Mutating a minibinder against a GNAT acetyltransferase domain

The surface this binder covers is a stretch of strands and adjoining loops, where acidic side chains lie beside nonpolar ones. It belongs to an acetyltransferase (GNAT) domain-containing protein from Roseobacteraceae. All structures and binding effects described here are computed, and none is measured.

Target sequence: MTPERLTQADDATLQALSDLCMRSKAYWGYDTDFMEACRDVLRITQAHLAQLIAVIRDGAGFAGIAVVDVSGPQADLDKLFVCPDHMGRSIGTALIHWAKTEARQAGHAKMLIESDPAAAPFYQKHGAIQIGEAPSEAIPGRFLPLLEMPTDAP

Starting binder, a helical protein of 68 residues: MLREYRRLPAEARRKLRLAWFLYSRARREGDAEDAAEYRRFLEPVVAENGLDPREFFARFGREVYGER

Predicted complex (target, then binder):
Amino acid sequence: MTPERLTQADDATLQALSDLCMRSKAYWGYDTDFMEACRDVLRITQAHLAQLIAVIRDGAGFAGIAVVDVSGPQADLDKLFVCPDHMGRSIGTALIHWAKTEARQAGHAKMLIESDPAAAPFYQKHGAIQIGEAPSEAIPGRFLPLLEMPTDAP
Amino acid sequence: MLREYRRLPAEARRKLRLAWFLYSRARREGDAEDAAEYRRFLEPVVAENGLDPREFFARFGREVYGER
């Protein structure tokens, strides 16, 4: 399955993608209070269409989404989520390869990732190295792994 | 300035955290001129994302990261 750039979306599509992000995050067993704290951070909005978004479709629905921001001093991976029904089908690998390609094409040798702890092993398998921590927006006082991924190799 | 930061859009907050990380790394790993050059480079990034650059470089690490 090949990532498809998304440059326009109606509200129903943005809601479907937001729901996918929520389901993907919830798969790791976070409780209801934590998931509510994440809702605004996980939302896909019209503003994200000004960034680089790719989706992987599955029929009428979506198997995955990635959002890369190349406008800052370094590229950063804003979002990468895979529908729980497609875990282990290489959807995540296709999305991370797409993100690295886009970051490299925009002139960035490295991409930063504020990673969910559960996802850090996946990024590290794809070449990321933890270089620090960043404060979590969902939970005050919580810090997330800050990873750095080279964009020049698979 | 923590209240102003918390009211910003998530995308802006993320860019501000990345700007602080890059500046902090330049301070630790570069000389004083490298850090000053990074600060000048990042000032428009900070301003475009909704904070005053002077306040940002003076206070962001302490208020957002808990740094001393």

Initially, the binder's helix 2 runs across the strands, helix 3 meets the target loop at Pro73, and helix 4 reaches the target's Pro135. Mutations are always in the binder. Each variant is compared with its parent, the best design up to that point.

1. For Tyr65Trp, the prediction is much better binding. Tyrosine in helix 4 rests against the target's Pro135, whereas tryptophan covers Ala134 too, plausibly because its larger ring buries more nonpolar surface. Elsewhere, the binder's Arg14 gains a salt bridge to the target's Glu114, while Arg14 and Lys15 lose theirs to Asp69. This variant becomes the parent.

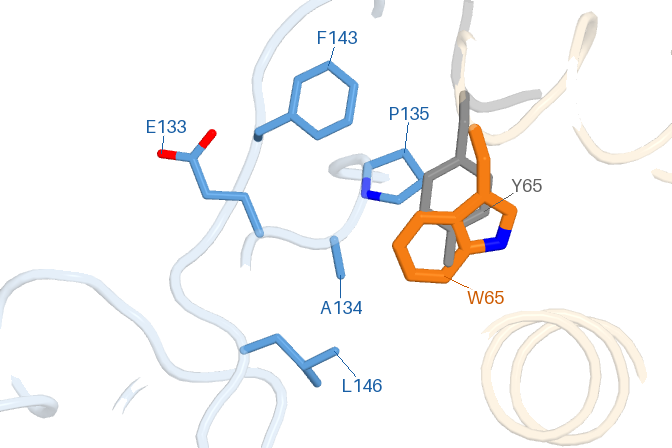
Tyr65Trp near Ala134, Pro135 and Phe143, with the old side chain gray, the new one orange and target residues blue. Only one of the repeated predictions is pictured each time, with dashes for its possible hydrogen bonds; the description keeps to bonds found in a majority of the models.

2. With Phe21Met, modelled binding drops sharply. The phenylalanine in helix 2 lies against the target's Ile131 and Leu146. Methionine keeps Leu146 but exchanges Ile131 for Leu112, suggesting that a flexible chain fills this nonpolar patch less well than a flat ring.

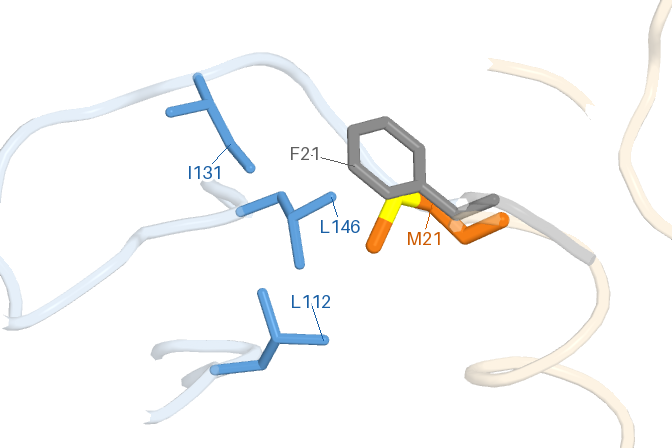
Phe21Met beside the target's Leu112, Ile131 and Leu146.

3. Together, Tyr5Asn, Glu11Leu and Phe41Met greatly lower predicted binding. In the parent, Tyr5 grazes the target's Glu137, Glu11 hydrogen-bonds to His48, and Phe41 rests on Gly72 and Pro73. The variant cannot be placed reliably on the target, so its contacts are unknown and no single mutation can be blamed.

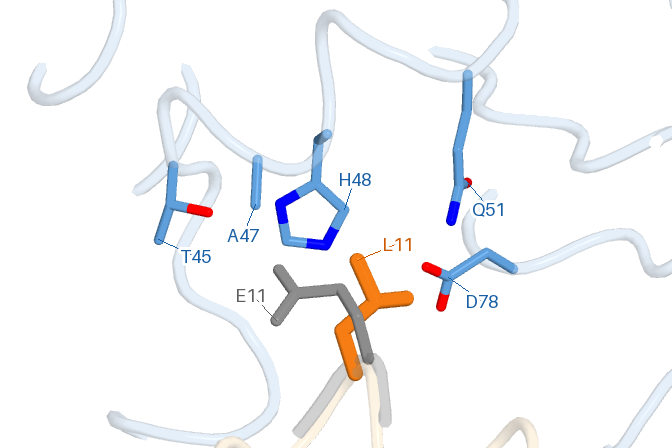
Glu11Leu near the target's His48, Gln51 and Asp78.

4. Computed binding for Phe21Ile is far weaker than for the parent. The shorter, branched side chain retains the target's Leu146 but no longer reaches Ile131. The binder's Arg14 also loses Glu114, and Lys15 its hydrogen bond to Ser71, so the cost may extend beyond the mutated site.

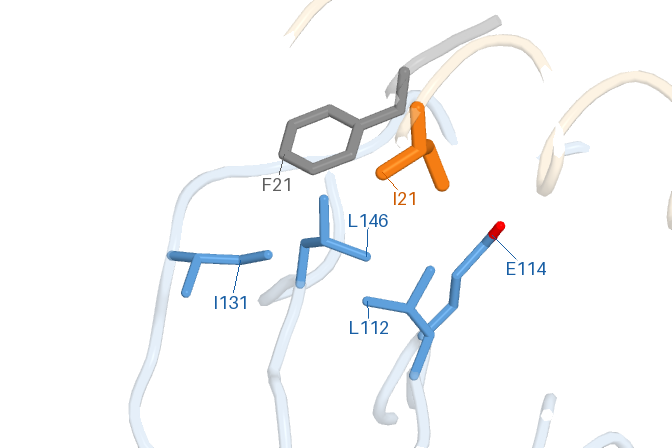
Phe21Ile among the target's Leu112, Glu114, Ile131 and Leu146.

5. For Tyr5Lys, Arg13Ala and Lys15His, the expected result is much worse binding. Tyr5 makes only slight contact in the parent, but Arg13 forms salt bridges to the target's Asp40 and Glu137, and Lys15 bonds to Ser71. No dependable pose emerges. Removing positive charge that faces an acidic surface is a possible cause.

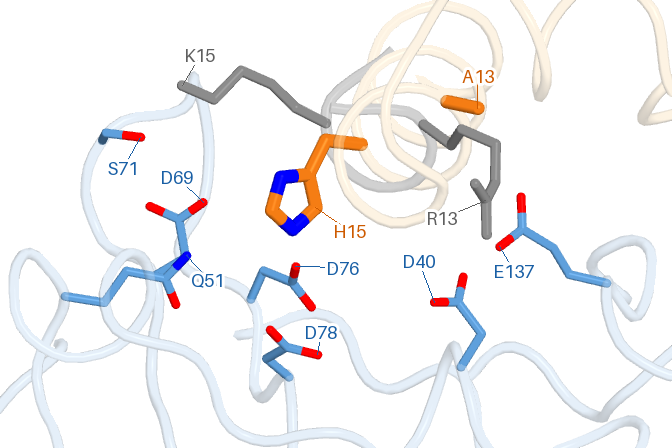
Lys15His and Arg13Ala, laid onto the parent's pose, near the target's Asp40, Ser71 and Glu137.

6. With Glu11Gln, Leu18His and Glu37Tyr, modelled binding rises. Gln11 leaves the target's His48 for Gln51 and hydrogen-bonds to Asp69, which a glutamate would tend to repel. His18 keeps leucine's contacts with Asp76, Leu112 and Glu114 while adding hydrogen bonds to both acids. In helix 3, Tyr37 meets Pro73, where glutamate had no lasting contact. Each change is chemically reasonable, but their contributions cannot be separated. All three pass into the new parent.

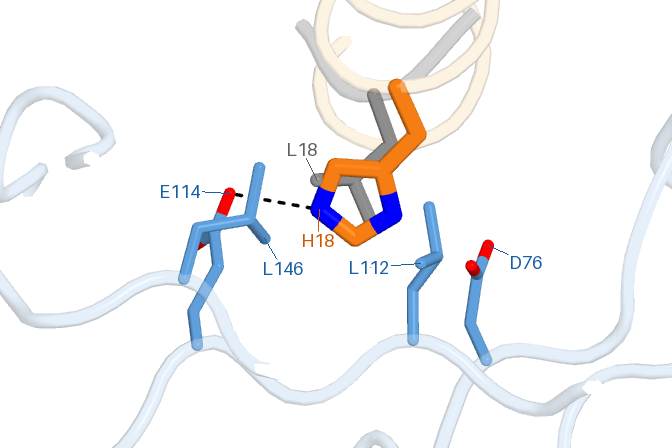
Leu18His among the target's Asp76, Leu112, Glu114 and Leu146.

7. In this new background, Phe21Ile keeps predicted binding about steady. Isoleucine again holds only the target's Leu146, giving up Ile131 and Gly132. This time, however, the binder's Arg14 gains a salt bridge to Glu114 while losing that to Asp69, and Val64 reaches Pro135. These shifts may compensate, showing how a mutation's cost can depend on its surroundings. The parent retains Phe21.

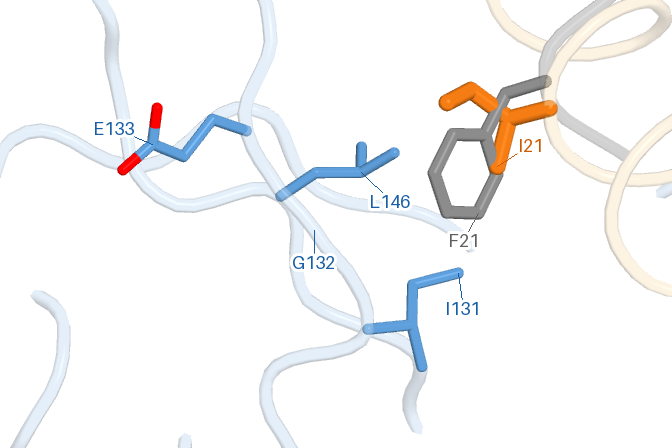
Phe21Ile beside the target's Ile131, Gly132 and Leu146.

8. Computed binding for Tyr38Met is weaker than for the parent. This helix 3 tyrosine leans on the target's Pro73 and hydrogen-bonds to Gln74, whereas methionine makes no persistent contact. The binder's Leu22 and Phe41 also lose contacts with that loop, and new polar interactions from Lys15 apparently fail to make up the difference.

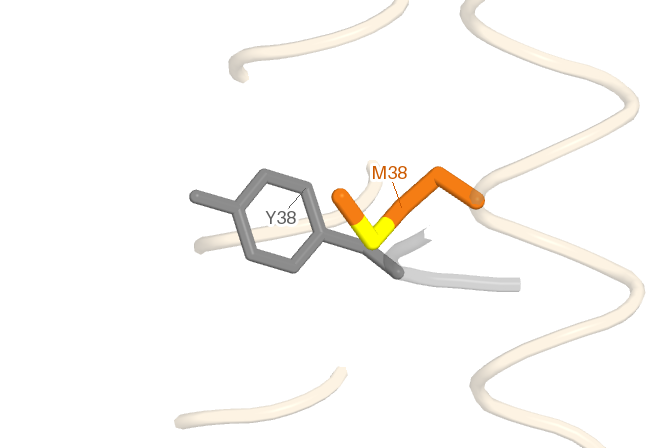
Tyr38Met, with the parent laid onto the new pose and no target residue close enough to draw.

9. For Lys15Phe, Arg17Ile and Tyr38Phe, the prediction is much worse binding. Phe15 trades a hydrogen bond to the target's Ser71 for contact with Pro73. Ile17 still touches Pro135 but cannot form arginine's salt bridges to Glu114 and Glu137. Phe38 keeps Pro73 but lacks the hydroxyl that bonded to Gln74. Every mutation removes a polar interaction, and any may contribute.

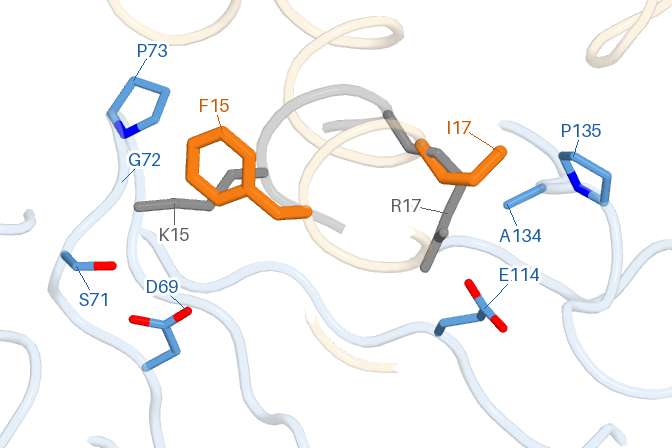
Arg17Ile and Lys15Phe near the target's Ser71, Pro73, Glu114 and Pro135.

10. With Ala19Val, Phe21Arg and Arg25Leu, modelled binding falls steeply. In the parent, Ala19 touches the target's Pro73, Phe21 covers the Ile131 patch, and Arg25 pairs with Glu148. The variant's position is uncertain, but placing a charge on nonpolar surface and a leucine by an acid may mismatch both sites.

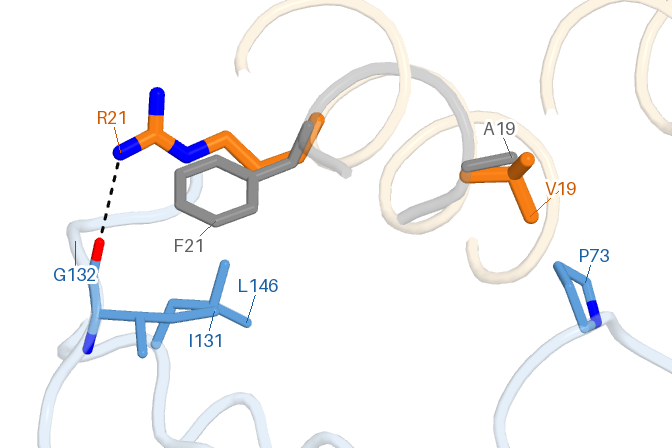
Phe21Arg and Ala19Val near the target's Pro73, Ile131 and Leu146.

11. Together, Gln11Val, Arg14Trp and Phe41Gln greatly lower predicted binding. They remove the amide that bonds to the target's Asp69, the arginine that bridges Asp69, Asp76 and Asp78, and a ring against Gly72 and Pro73. No trustworthy pose results. Leaving the aspartate cluster without Arg14 is a likely factor, though it is not isolated.

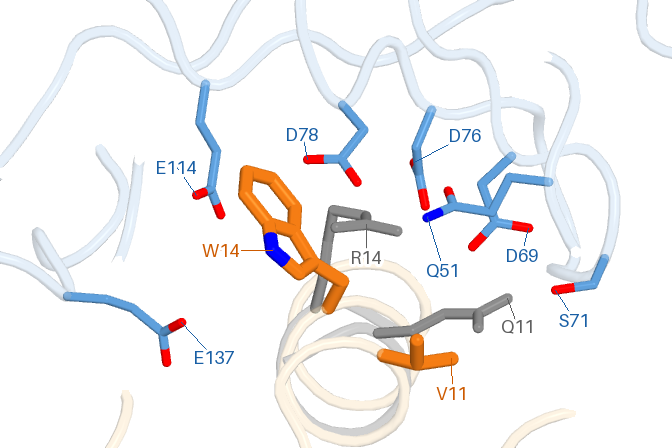
Arg14Trp and Gln11Val, laid onto the parent's pose, near the target's Asp69, Asp76 and Asp78.

12. Computed binding for Phe41Tyr is stronger than for the parent. Both rings sit against the target's Gly72 and Pro73, and the binder's Lys15 regains its salt bridge to Asp69. The added hydroxyl has no evident partner, so the contacts explain the gain only partly. Tyr41 is carried into the new parent.

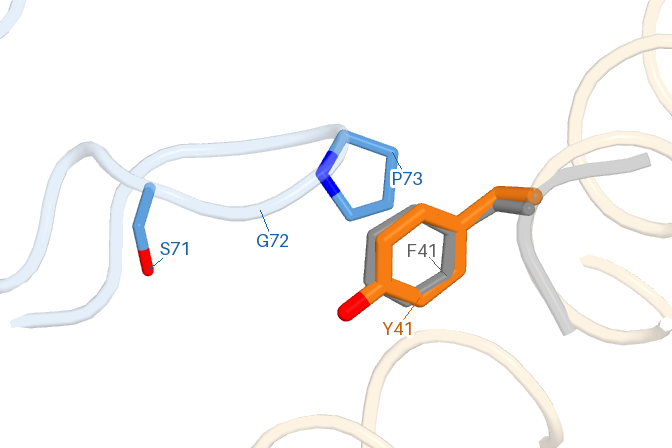
Phe41Tyr beside the target's Ser71, Gly72 and Pro73.

13. For Arg25Lys, little change in binding is expected. Arginine, in helix 2, pairs with the target's Glu148 but also lies near the positively charged Lys110. Lysine does neither and merely brushes Ile131, so the lost attraction and relieved repulsion may cancel. Arg25 stays.

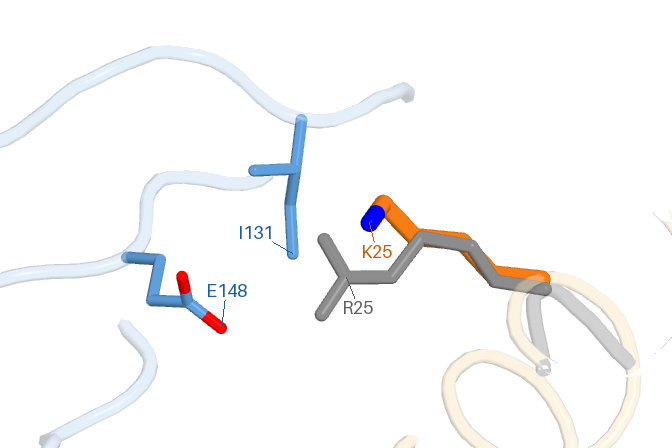
Arg25Lys near the target's Ile131 and Glu148.

14. With Arg17Leu, modelled binding drops sharply. Leucine preserves contact with the target's Pro135 but loses the salt bridges to Glu114 and Glu137, and the binder's Gln11 comes away from Gln51 and Asp69. Arg14 picks up Glu114 without rescuing the variant. This single mutation echoes variant 9 and suggests that position 17 needs its charge.

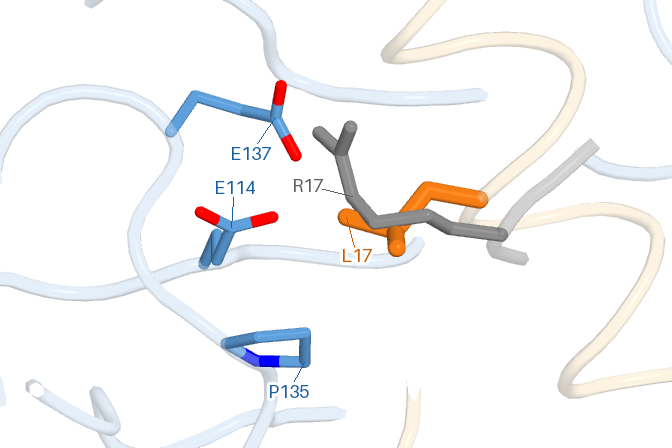
Arg17Leu among the target's Glu114, Pro135 and Glu137.

15. Together, Tyr5Asp, Gln11Met and Lys15Arg greatly lower predicted binding. Asp5 loses tyrosine's faint contact with the target's Glu137. Met11 touches Ala47 and Gln51 but gives up the hydrogen bond to Asp69, which the binder's Arg14 also releases. Arg15 keeps Asp69 and Ser71 and adds Gly72 and Gln74. Extra contacts at one position evidently need not improve the whole design.

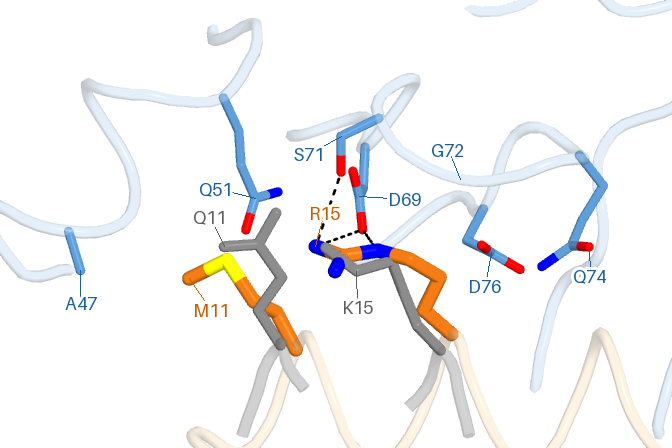
Lys15Arg and Gln11Met near the target's Ala47, Gln51, Asp69 and Ser71.

16. Computed binding for Trp65Phe is about level with the parent. Phenylalanine loses the target's Phe143 and tryptophan's hydrogen bond to the Glu133 backbone, yet still covers Ala134 and Pro135. The tyrosine in the starting design missed Ala134, so covering that pair may be what matters. Trp65 is retained.

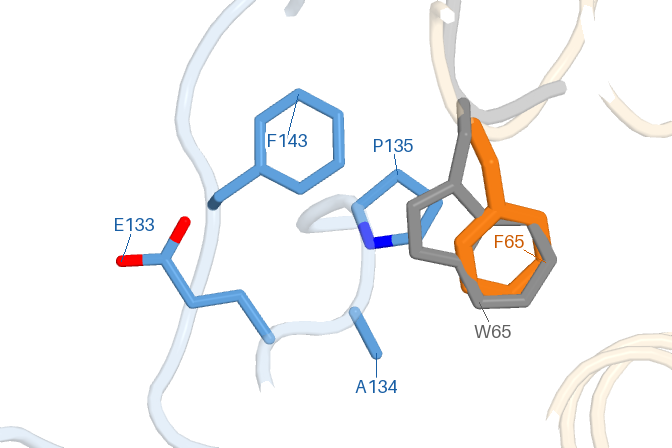
Trp65Phe beside the target's Glu133, Ala134, Pro135 and Phe143.

17. For Phe21Leu, the prediction is worse binding. Leucine keeps the target's Ile131 and Leu146 but misses Gly132. Isoleucine kept less in variant 7, on a slightly different parent, without a clear penalty, so these contacts alone do not explain the decline.

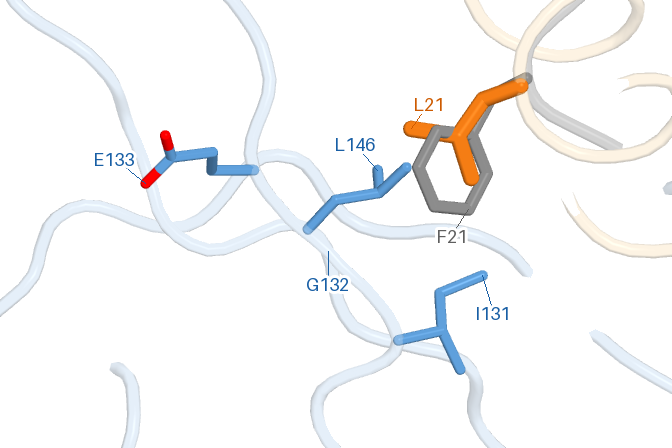
Phe21Leu beside the target's Ile131, Gly132 and Leu146.

18. With Lys15Ser, His18Met and Phe21Lys, modelled binding falls steeply. Serine cannot make Lys15's salt bridge to the target's Asp69, methionine cannot donate His18's hydrogen bonds to Asp76 and Glu114, and lysine brings charge to the Ile131 patch. With no reliable placement of the variant, these explanations remain inferences.

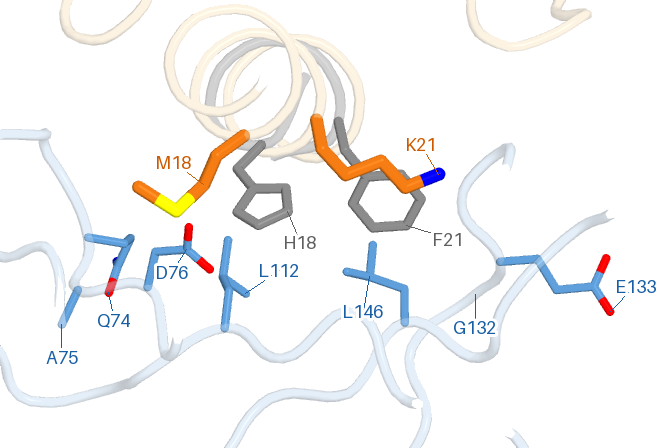
His18Met and Phe21Lys near the target's Asp76, Leu112 and Leu146.

19. Together, Arg14Tyr, Arg17Tyr and Arg25Asn greatly lower predicted binding. The parent's arginines pair, respectively, with the target's aspartate cluster, with Glu114 and Glu137, and with Glu148. All the replacements are neutral, and no convincing pose is found, consistent with a need for positive charge along helix 2.

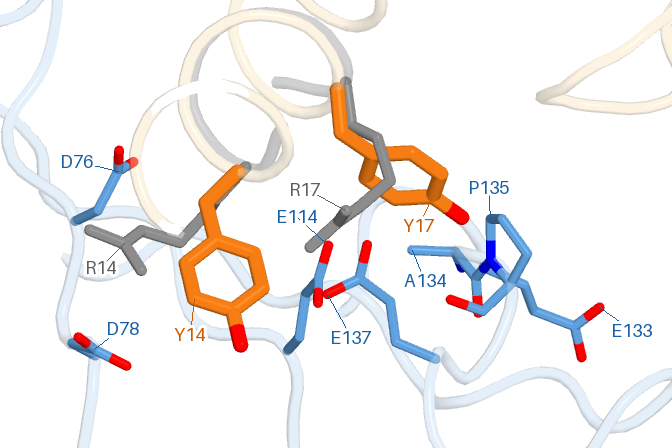
Arg14Tyr and Arg17Tyr, laid onto the parent's pose, near the target's Asp76, Asp78, Glu114 and Glu137.

The best design overall is variant 12, carrying Glu11Gln, Leu18His, Glu37Tyr, Phe41Tyr and Tyr65Trp. It is predicted to bind far better than the starting design, with a confidently modelled interface.

Final sequence: MLREYRRLPAQARRKLRHAWFLYSRARREGDAEDAAYYRRYLEPVVAENGLDPREFFARFGREVWGER

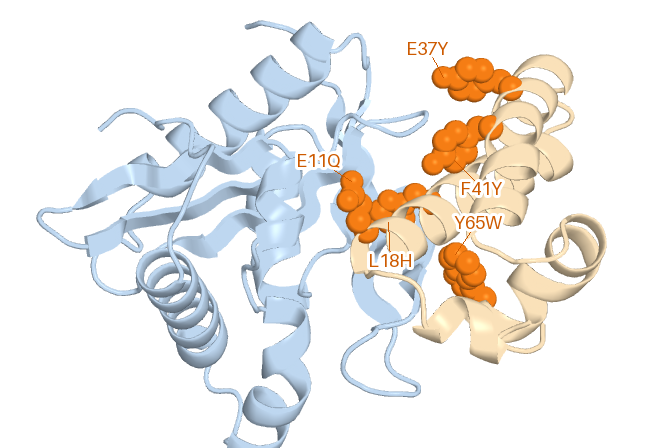
The final complex, with the target pale blue, the binder pale orange and side chains that differ from the start as orange spheres.

Against this target, the predictions favor a helix that presents positive charges and hydrogen-bond donors to the acidic strands. The binder's Arg17, between the target's Glu114 and Glu137, has the most direct support. Arg14 at the aspartate cluster, Lys15 and Gln11 near Asp69, and His18 between Asp76 and Glu114 also appear well matched, although they change only in combination. Position 25 accepts either arginine or lysine.

Around this polar center, the predictions favor aromatic rings: phenylalanine at binder position 21 over the target's Ile131 and Leu146, tyrosines at 37, 38 and 41 against the Pro73 loop, and tryptophan or phenylalanine at 65 over Ala134 and Pro135. They argue against neutralizing the arginines of helix 2, putting charge at position 21, or exchanging the rings at 21 and 38 for aliphatic chains, which at best leaves predicted binding unchanged.